# Designing a nanobody against PqqD

The target is PqqD from Paenibacillus, a small protein involved in making the cofactor pyrroloquinoline quinone.

Target sequence: MASYIHKEKFEVLELDGESVILNADAFMVTTLNEVGSFCWSLLHEPCTIRQMIQTVQTHYAVEDESIEQDIEQFVTHLMDCGLIRHAS

The site lies mostly on strands, which present the nonpolar side chains of Leu13, Leu15, Val20, Leu22, Phe27, Met28 and Val29, along with Glu18 and Thr31. Ala24 and Asp25 sit in a helical segment, and Glu11 in a loop.

The binder is a nanobody of 124 residues.

Starting sequence: QVQLQESGGGLVQAGGSLRLSCAASGRTFGIILVGWFRQAPGKEREFVAAILWSYGRTYDADSVKGRFAISRDNAKNTVYLQMNSLKPEDTAVYYCAALVITKEGDGTVYDLYWGQGTQVTVSS

Structure prediction before any mutation:
């Protein structure tokens, strides 16, 4: 089971009413909705996708199977953007 | 919609200093990040430094840390790159870049604008 953690150099900013992750080296932003921001906060420590799903479901009191797929796609997207890495 | 004008490049001896300027004009109110990239002959364009327009927070590449400093003049829509302790490997065309937020219909778009570049040549 792979664990993920965000890279320390990225921060969340509020820009024009949106939460974004800024990658200054690439002049790129990634927008975060409320659930995305919550997941990002969990990635301050090593976290598996399964742990993230369980934490989101508990926090929001939801058991919708689509949230699991959304979280998996979110983690994949963050990996593709170079914002998170596998934890060692 | 945003124009970037670099100035301040030139020829300088190793160990010297230069200050680059990037003046932004046009529809500048959407600018969120301004900074500098450089490209040496035969190499890929690389990040040098950036400053957040609203917060003033700065970012710099490890290769220039402690030698280059980026700053902003709040009144002039201008960003400066102070380059100290220059080395021959700093020789490159330096490009100003701006990341701009634009509203399109009901969506938000982030566009990247580039200046024309200014040559910096550091001789031994």
């Amino acid at each position: 089971m792979a664990s993920y953690i965000h890279k320390e150099k990225f921060e969340v900013l509020e820009l024009d009413g949106e939460s974004v992750i800024l990658n200054a080296d690439a002049f790129m932003v990634t927008t975060l909705n409320e659930v995305g921001s919550f997941c990002w906060s969990l990635l301050h420590e090593p976290c598996t996708i399964r742990q993230m799903i369980q934490t989101v479901q508990t926090h929001y009191a939801v058991e919708d199977e689509s949230i699991e797929q959304d979280i998996e796609q979110f983690v994949t997207h963050l990996m593709d953007c170079g914002l998170i890495r596998h934890a060692s | 919609q945003v124009q970037l004008q670099e100035s301040g490049g030139g020829l300088v001896q190793a160990g010297g200093s230069l200050r680059l300027s990037c003046a932004a004009s046009g529809r500048t109110f959407g600018i969120i990040l301004v900074g500098w990239f450089r490209q040496a002959p035969g190499k890929e364009r690389e990040f040098v430094a950036a400053i957040l327009w609203s917060y003033g927070r700065t970012y710099d590449a490890d290769s220039v840390k402690g030698r280059f400093a980026i700053s902003r003049d709040n009144a002039k829509n201008t960003v400066y790159l102070q380059m100290n302790s220059l080395k021959p490997e700093d020789t490159a065309v330096y490009y100003c870049a701006a990341l701009v937020i634009t509203k399109e219909g009901d969506g938000t778009v982030y566009d990247l604008y580039w200046g024309q570049g200014t040559q910096v040549t550091v001789s031994s």

Numbering is sequential along each chain rather than by an antibody scheme. Every residue named here with a number up to 31 belongs to the target, and every one from 32 upward to the binder. All structures and binding changes come from a prediction model, not from experiment. Each design is compared with its parent, the best design up to that point.

## Valine in place of Leu52, tyrosine in place of Leu99

Leu52, in CDR2, packs against the target's Leu13 and Leu22, and Leu99, in CDR3, against Phe27. Should the binder carry both replacements, its affinity is predicted to rise, so this design becomes the parent.

Val52 keeps only Leu22, but Tyr99 spans Phe27, Met28 and Val29 and hydrogen-bonds to the Phe27 backbone. The binder's Ile32 also settles against Leu13, Leu22 and Val29. A ring that both covers the strand and bonds to it is a plausible source of the gain, though neither replacement is tested alone.

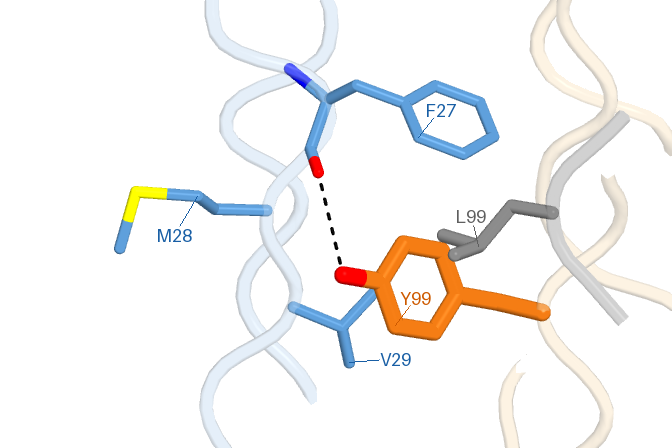
Tyrosine in place of Leu99 beside Phe27, Met28 and Val29, with the old side chain gray, the new one orange and target residues blue. In every panel, a dashed line is a polar contact in that particular model; the text counts only contacts that most of the models share.

## Phenylalanine in place of Leu33, methionine in place of Val34, aspartate in place of Thr108

In CDR1, Leu33 rests on Ala24 and Phe27, while Val34 only grazes Phe27. Thr108, in CDR3, hydrogen-bonds to Glu18. The variant shows a large predicted affinity loss and is dropped.

No reliable complex emerges. Phenylalanine may crowd Phe27, and aspartate may be repelled by Glu18.

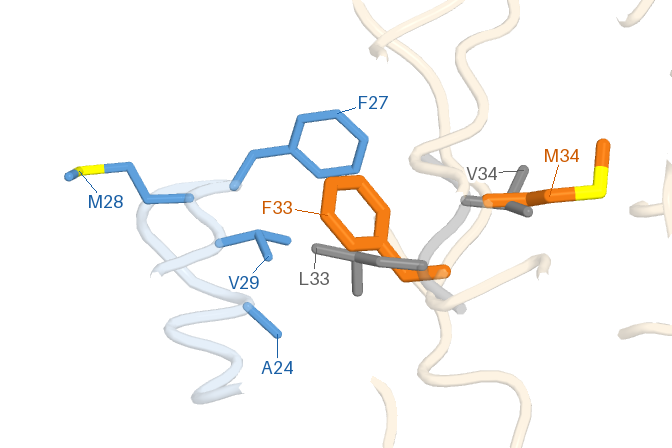
Phe33 and Met34 laid onto the parent's pose, near Ala24, Phe27 and Val29.

## Phenylalanine in place of Gly35 and of Tyr110, methionine in place of Leu112

Gly35 and Leu112 lie at the edge of Phe27. Tyr110, in CDR3, covers Val29 and Thr31 and hydrogen-bonds to the Val29 backbone. Predicted binding, given these replacements, drops sharply, and the parent stays.

The model cannot place this binder with confidence. One suspect is position 35, where a ring needs far more room than glycine.

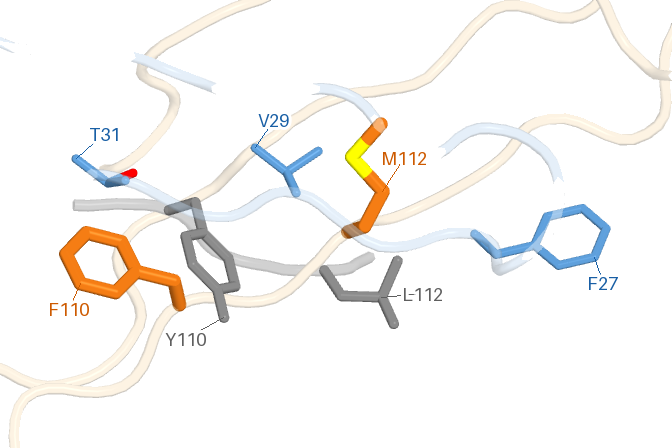
Phe110 and Met112 with the target's Phe27, Val29 and Thr31.

## Glutamine in place of Gly35, phenylalanine in place of Tyr55 and of Tyr59

Gly35 borders Phe27. In CDR2, Tyr55 brushes Glu11 and Leu13, and Tyr59 lies against Ala24 and Asp25. Here is what the replacements do in the model: they lower affinity greatly, and are discarded.

The pose is again uncertain. Position 35 has grown once more, although removing two hydroxyls near acidic target residues could also matter.

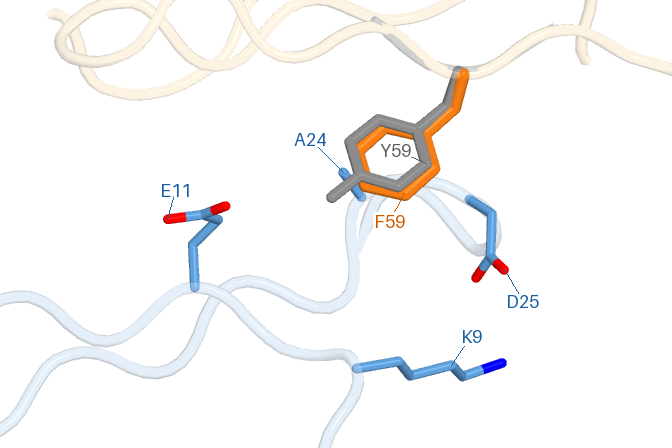
Phe59 laid onto the parent's pose, near Glu11, Ala24 and Asp25.

## Leucine in place of Tyr55, threonine in place of Arg57, proline in place of Tyr110

Tyr55 makes only glancing contact, Arg57 forms a salt bridge with Glu11, and Tyr110 holds Val29 and Thr31. Computed binding is essentially unaltered, so the parent is kept.

Leu55 and Thr57 both meet Glu11, the threonine through a hydrogen bond. Pro110 still covers Val29 and Thr31, and the binder's Thr108 gains a backbone hydrogen bond to Thr31. Neither the salt bridge nor the ring at 110 seems essential when other contacts stand in.

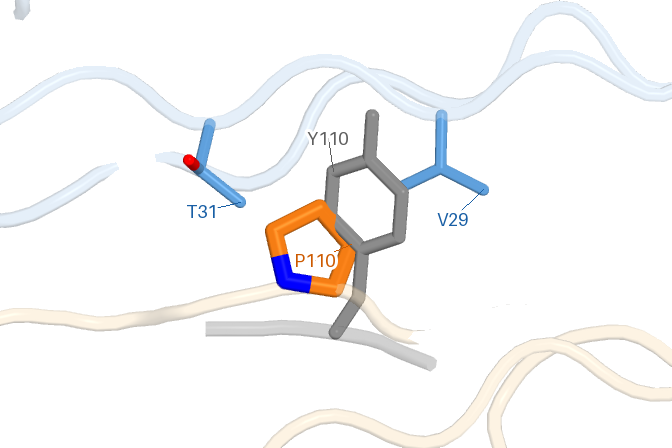
Proline in place of Tyr110, beside Val29 and Thr31.

## Tyrosine in place of Ile32, asparagine in place of Ala97, glutamate in place of Leu112

Ile32, in CDR1, sits among Leu13, Leu22 and Val29. In CDR3, Ala97 packs against Phe27 and Leu112 skims it. Against the parent, this variant ranks far lower for predicted binding and is set aside.

There is no dependable pose to inspect. Tyrosine may be too large for its spot, and polar groups are probably unwelcome around Phe27.

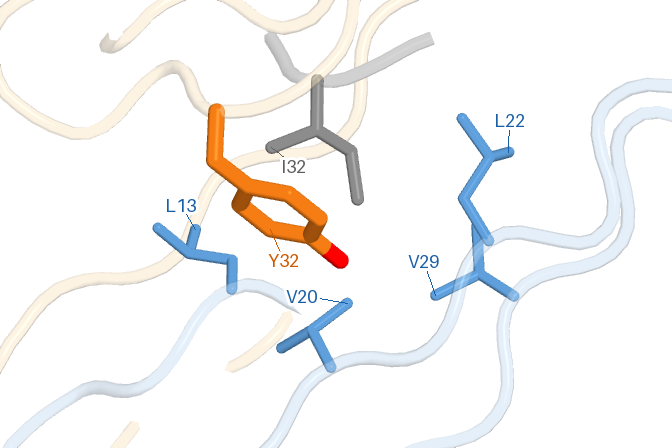
Tyrosine in place of Ile32, with Leu13, Val20, Leu22 and Val29.

## Methionine in place of Leu33, proline in place of Val52, lysine in place of Tyr99

Leu33 contacts Ala24 and Phe27, Val52 contacts Leu22, and Tyr99 lies along Phe27 to Val29. With these replacements, affinity is expected to fall steeply, and the parent stands.

The binder finds no convincing placement. Lysine trades a ring for a charge over nonpolar surface, and proline may distort CDR2.

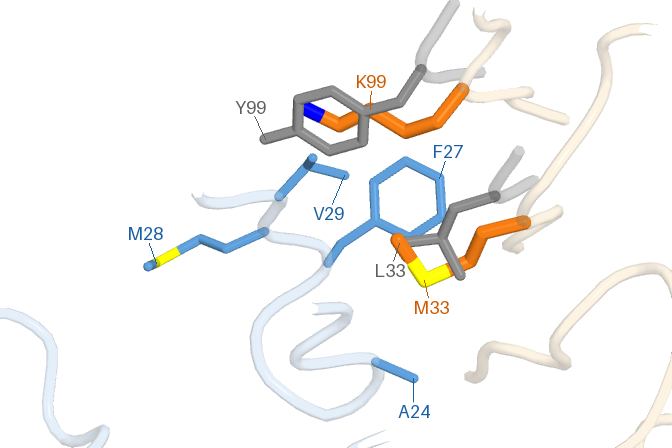
Met33 and Lys99 with Ala24, Phe27, Met28 and Val29.

## Isoleucine in place of Leu33 and of Thr108, alanine in place of Tyr99

Leu33 and Tyr99 both bear on Phe27, while Thr108 hydrogen-bonds to Glu18 through side chain and backbone. The result is a predicted affinity loss, so the parent remains.

Ile33 keeps leucine's partners. Ile108 retains the backbone bond and packs against Leu15, Glu18, Val20 and Thr31. Ala99, however, hardly reaches the target and loses the hydrogen bond to Phe27, which probably outweighs the added packing.

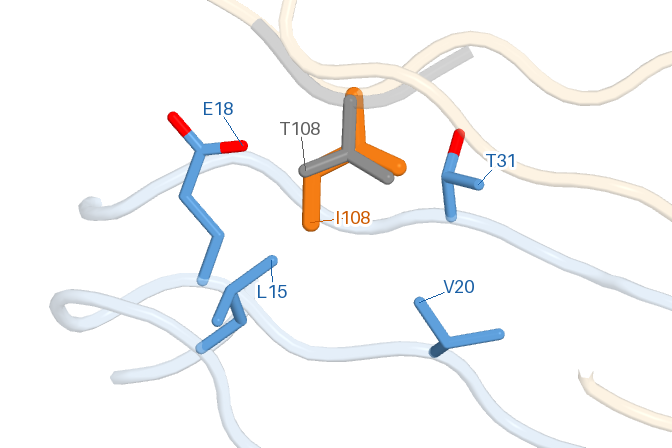
Isoleucine in place of Thr108, with Leu15, Glu18, Val20 and Thr31.

## Serine in place of Ala50, isoleucine in place of Thr108

Ala50, in CDR2, touches Phe27, and Thr108 bonds to Glu18. Predicted binding, given this pair, rises, and the design becomes the parent.

Ser50 keeps Phe27 and adds a hydrogen bond to the Ala24 backbone. Ile108 makes the same contacts as in the previous design, now with Leu33 and Tyr99 intact. Nonpolar bulk appears to suit the patch around Leu15 and Val20, though serine may share the credit.

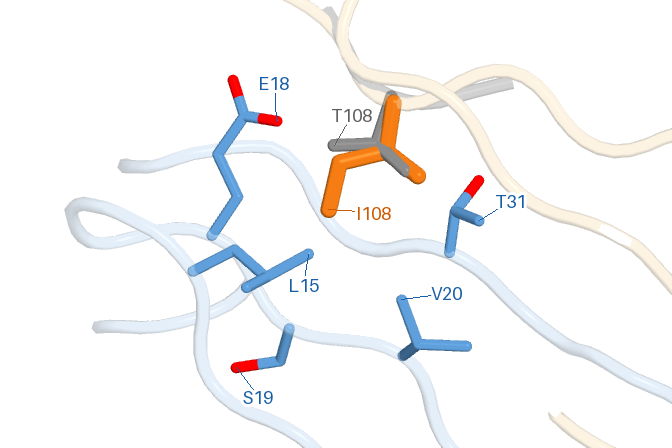
Ile108, replacing threonine, near Leu15, Glu18, Val20 and Thr31.

## Valine in place of Ile32, arginine in place of Tyr59, serine in place of Tyr110

Ile32 meets Leu13, Leu22 and Val29, Tyr59 meets Ala24 and Asp25, and Tyr110 meets Val29 and Thr31. In the model these replacements raise affinity, and all three are carried forward.

Arg59 preserves tyrosine's packing and adds a salt bridge to Asp25, a likely benefit, although Arg57 loses its bridge to Glu11. Val32 and Ser110 each cover less, while the binder's Leu33 now reaches Val29 and Ile101 reaches Val20.

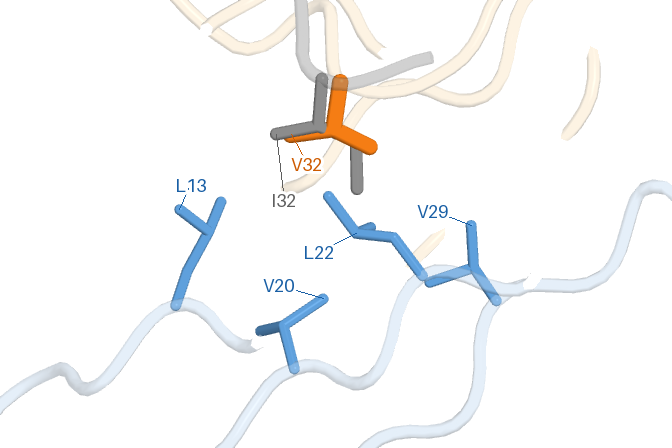
Valine in place of Ile32, with Leu13, Val20, Leu22 and Val29.

## Leucine in place of Ser50, histidine in place of Tyr99

Ser50 touches Phe27 and bonds to the Ala24 backbone. Tyr99 covers Phe27 to Val29 and bonds to the Phe27 backbone. Computed binding is about the same, and the parent is retained.

His99 reproduces tyrosine's contacts, suggesting that another ring with a hydrogen-bonding group can serve. Leu50 only packs against Ala24, and the bridge from Arg57 to Glu11 returns, perhaps compensating.

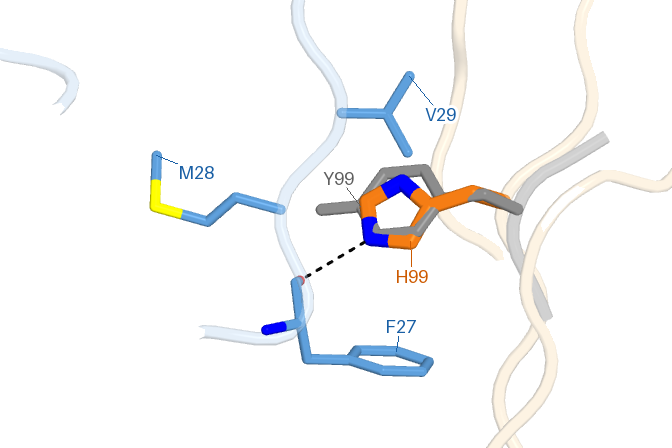
Histidine in place of Tyr99, beside Phe27, Met28 and Val29.

## Valine in place of Leu33, asparagine in place of Ser50, isoleucine in place of Val52

Leu33 spans Ala24, Phe27 and Val29, Ser50 bonds to Ala24, and Val52 now leans on Glu11. This variant ranks below the parent for predicted binding and is not kept.

Asn50 matches serine's contacts, and Ile52 adds Leu22 and Ala24. The shorter Val33 reaches only Phe27, making lost packing there the likeliest cause.

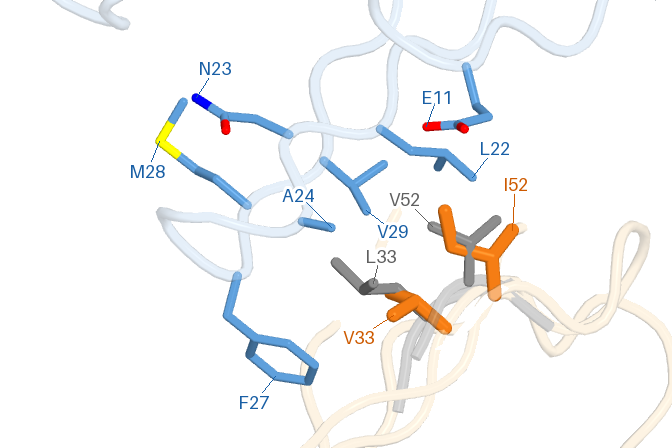
Val33 and Ile52 with Glu11, Leu22, Ala24, Phe27 and Val29.

## Aspartate in place of Leu33, asparagine in place of Ser50, phenylalanine in place of Tyr99

All three parent residues pack against Phe27, and Ser50 and Tyr99 also bond to the target's backbone. Should the binder carry these replacements, its predicted affinity falls a long way, so the parent stays.

No trustworthy pose results. Aspartate would bury a charge among nonpolar groups, and phenylalanine lacks tyrosine's hydroxyl, so either may contribute.

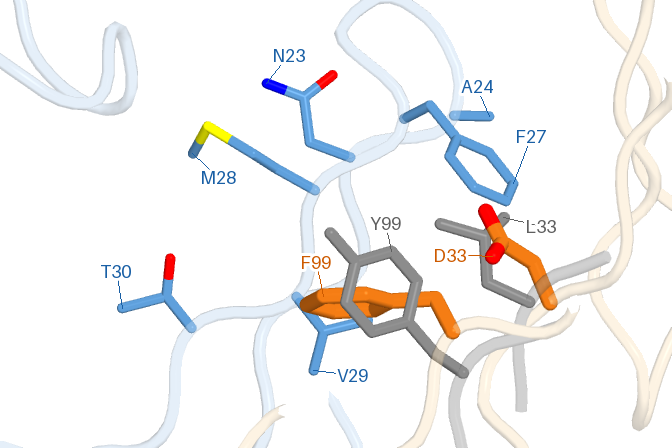
Asp33 and Phe99 laid onto the parent's pose, near Ala24, Phe27, Met28 and Val29.

## Tyrosine in place of Ser50, threonine in place of Val52, serine in place of Tyr55

Ser50 contacts Ala24 and Phe27, while Val52 and Tyr55 rest on Glu11. The variant shows a predicted affinity gain and becomes the parent.

Tyr50 packs against Ala24, Asp25 and Phe27 and hydrogen-bonds to Asp25. Thr52 meets Leu22, Ser55 hydrogen-bonds to Glu11, and Arg57 regains its salt bridge. Together they plausibly fit this mixed surface better, with a ring for the nonpolar part and hydroxyls for the acids.

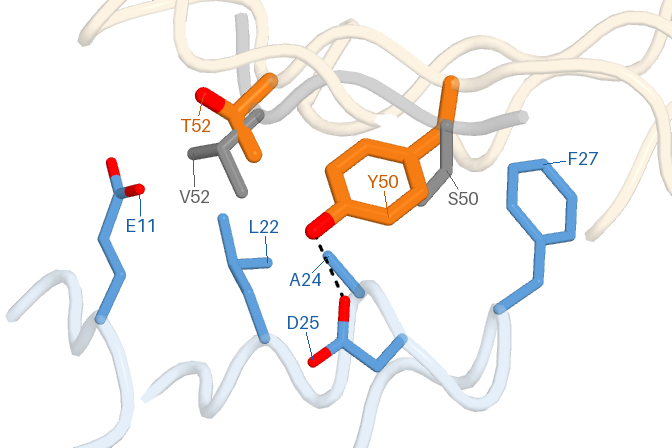
Tyr50 and Thr52 with Glu11, Leu22, Ala24, Asp25 and Phe27.

## Lysine in place of Thr52 and of Ser110, methionine in place of Tyr99

Thr52 packs against Leu22, Tyr99 holds Phe27 to Val29, and Ser110 scarcely reaches Val29 and Thr31. Predicted binding drops heavily, and the design is discarded.

Lys52 touches Leu22 and Ala24, and Lys110 bonds to the Val29 backbone. Met99 keeps only Val29, and the binder's Val32 and Leu33 both lose that residue. The missing ring and its hydrogen bond probably matter, as may a charge against Leu22.

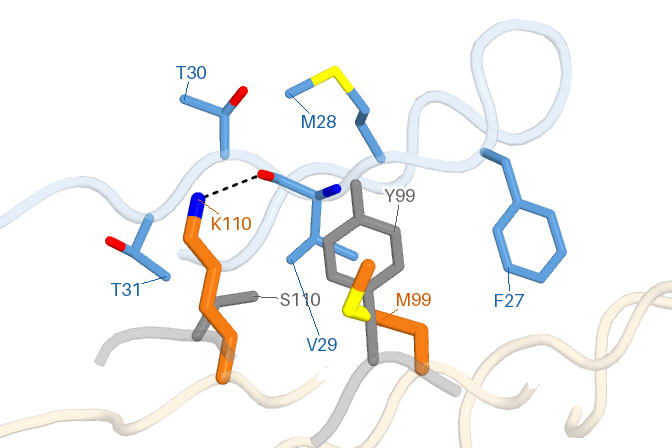
Met99 and Lys110 beside the target's Phe27 to Thr31.

## Alanine in place of Val34, histidine in place of Tyr99, proline in place of Ser110

Val34 and Ser110 make marginal contacts, whereas Tyr99 packs and bonds along the Phe27 strand. These replacements leave modelled affinity about unchanged, so the parent continues.

Ala34 stays peripheral, and Pro110 touches Thr31. His99 again preserves the packing and hydrogen bond, supporting the idea that this combination is what position 99 needs.

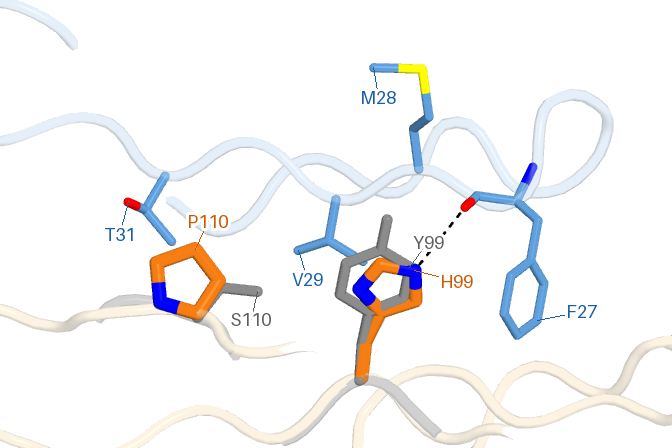
His99 and Pro110 with Phe27, Met28, Val29 and Thr31.

## Phenylalanine in place of Leu33, methionine in place of Ile101

Leu33 fits against Ala24, Phe27 and Val29, and Ile101, in CDR3, against Val20. Computed binding is much weaker, and the parent is kept.

The model settles on no clear complex. Both designs with Phe33 behave this way, which suggests crowding, though methionine cannot be excluded.

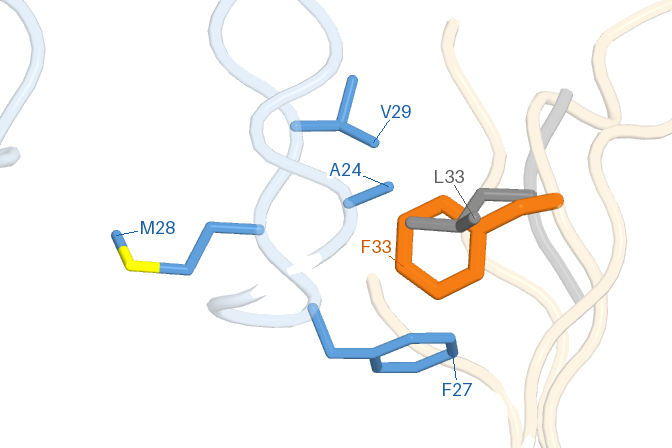
Phe33 laid onto the parent's pose, near Ala24, Phe27, Met28 and Val29.

## Arginine in place of Gly35, threonine in place of Gly107

Gly35 lies just beside Phe27, and Gly107, in CDR3, just beside Glu18. Against the parent, the variant ranks far lower for predicted binding and is dropped.

Thr107 makes no stable contact. Arg35 packs against Phe27, but the binder's Tyr50 and framework residue Phe37 both lose it. Glycine probably leaves space that Phe27 needs, consistent with the earlier losses involving phenylalanine and glutamine here.

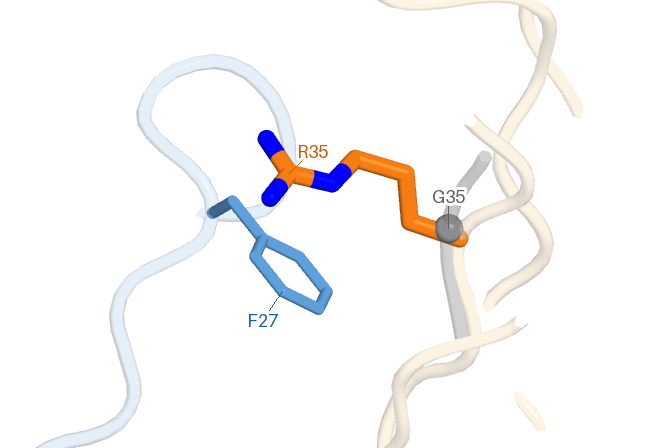
Arginine in place of Gly35, next to Phe27.

## Glycine in place of Asp106, leucine in place of Ile108

Asp106, in CDR3, grazes Glu18. Ile108 packs against Leu15, Glu18 and Thr31 and makes backbone hydrogen bonds to the latter two. With these replacements, affinity is predicted to hold roughly steady, and the parent stays.

Gly106 has no lasting contact. Leu108 keeps the packing and the bond to Glu18, though not the bond to Thr31, so either branched side chain seems adequate.

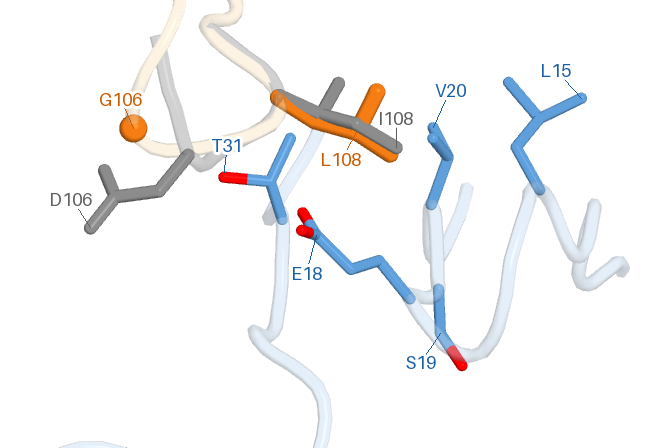
Leu108 and Gly106 with Leu15, Glu18, Val20 and Thr31.

## What the target wants from a binder

The best design overall is the one that introduces Tyr50, Thr52 and Ser55. It also inherits Val32, Arg59, Tyr99, Ile108 and Ser110. Its predicted binding is far better than that of the start, and its interface is modelled with confidence.

Final sequence: QVQLQESGGGLVQAGGSLRLSCAASGRTFGIVLVGWFRQAPGKEREFVAYITWSSGRTRDADSVKGRFAISRDNAKNTVYLQMNSLKPEDTAVYYCAAYVITKEGDGIVSDLYWGQGTQVTVSS

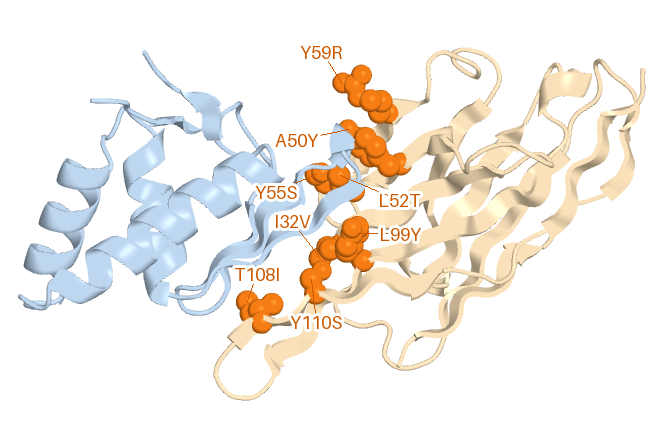
The final complex, with the target pale blue, the binder pale orange and side chains that differ from the start as orange spheres.

The predictions favor a close fit around the target's Phe27, supplied by the binder's Leu33, Phe37, Tyr50, Ala97 and Tyr99, with Gly35 leaving room. Position 99 does best with a ring that can hydrogen-bond to the backbone, either tyrosine or histidine. The neighboring nonpolar surface suits aliphatic side chains: Val32 against Leu13 and Val29, Ile101 against Val20, and isoleucine or leucine at 108 against Leu15 and Thr31.

At the acidic edge, the predictions favor hydrogen-bond donors and positive charge, with Tyr50 and Arg59 facing Asp25, and Ser55 and Arg57 facing Glu11. Positions 55, 57 and 110 tolerate some variety.

They disfavor replacing Leu33, enlarging Gly35, removing the hydrogen-bonding ring at 99, and putting charge against the nonpolar center. Because every design changes several residues together, each of these preferences remains an inference.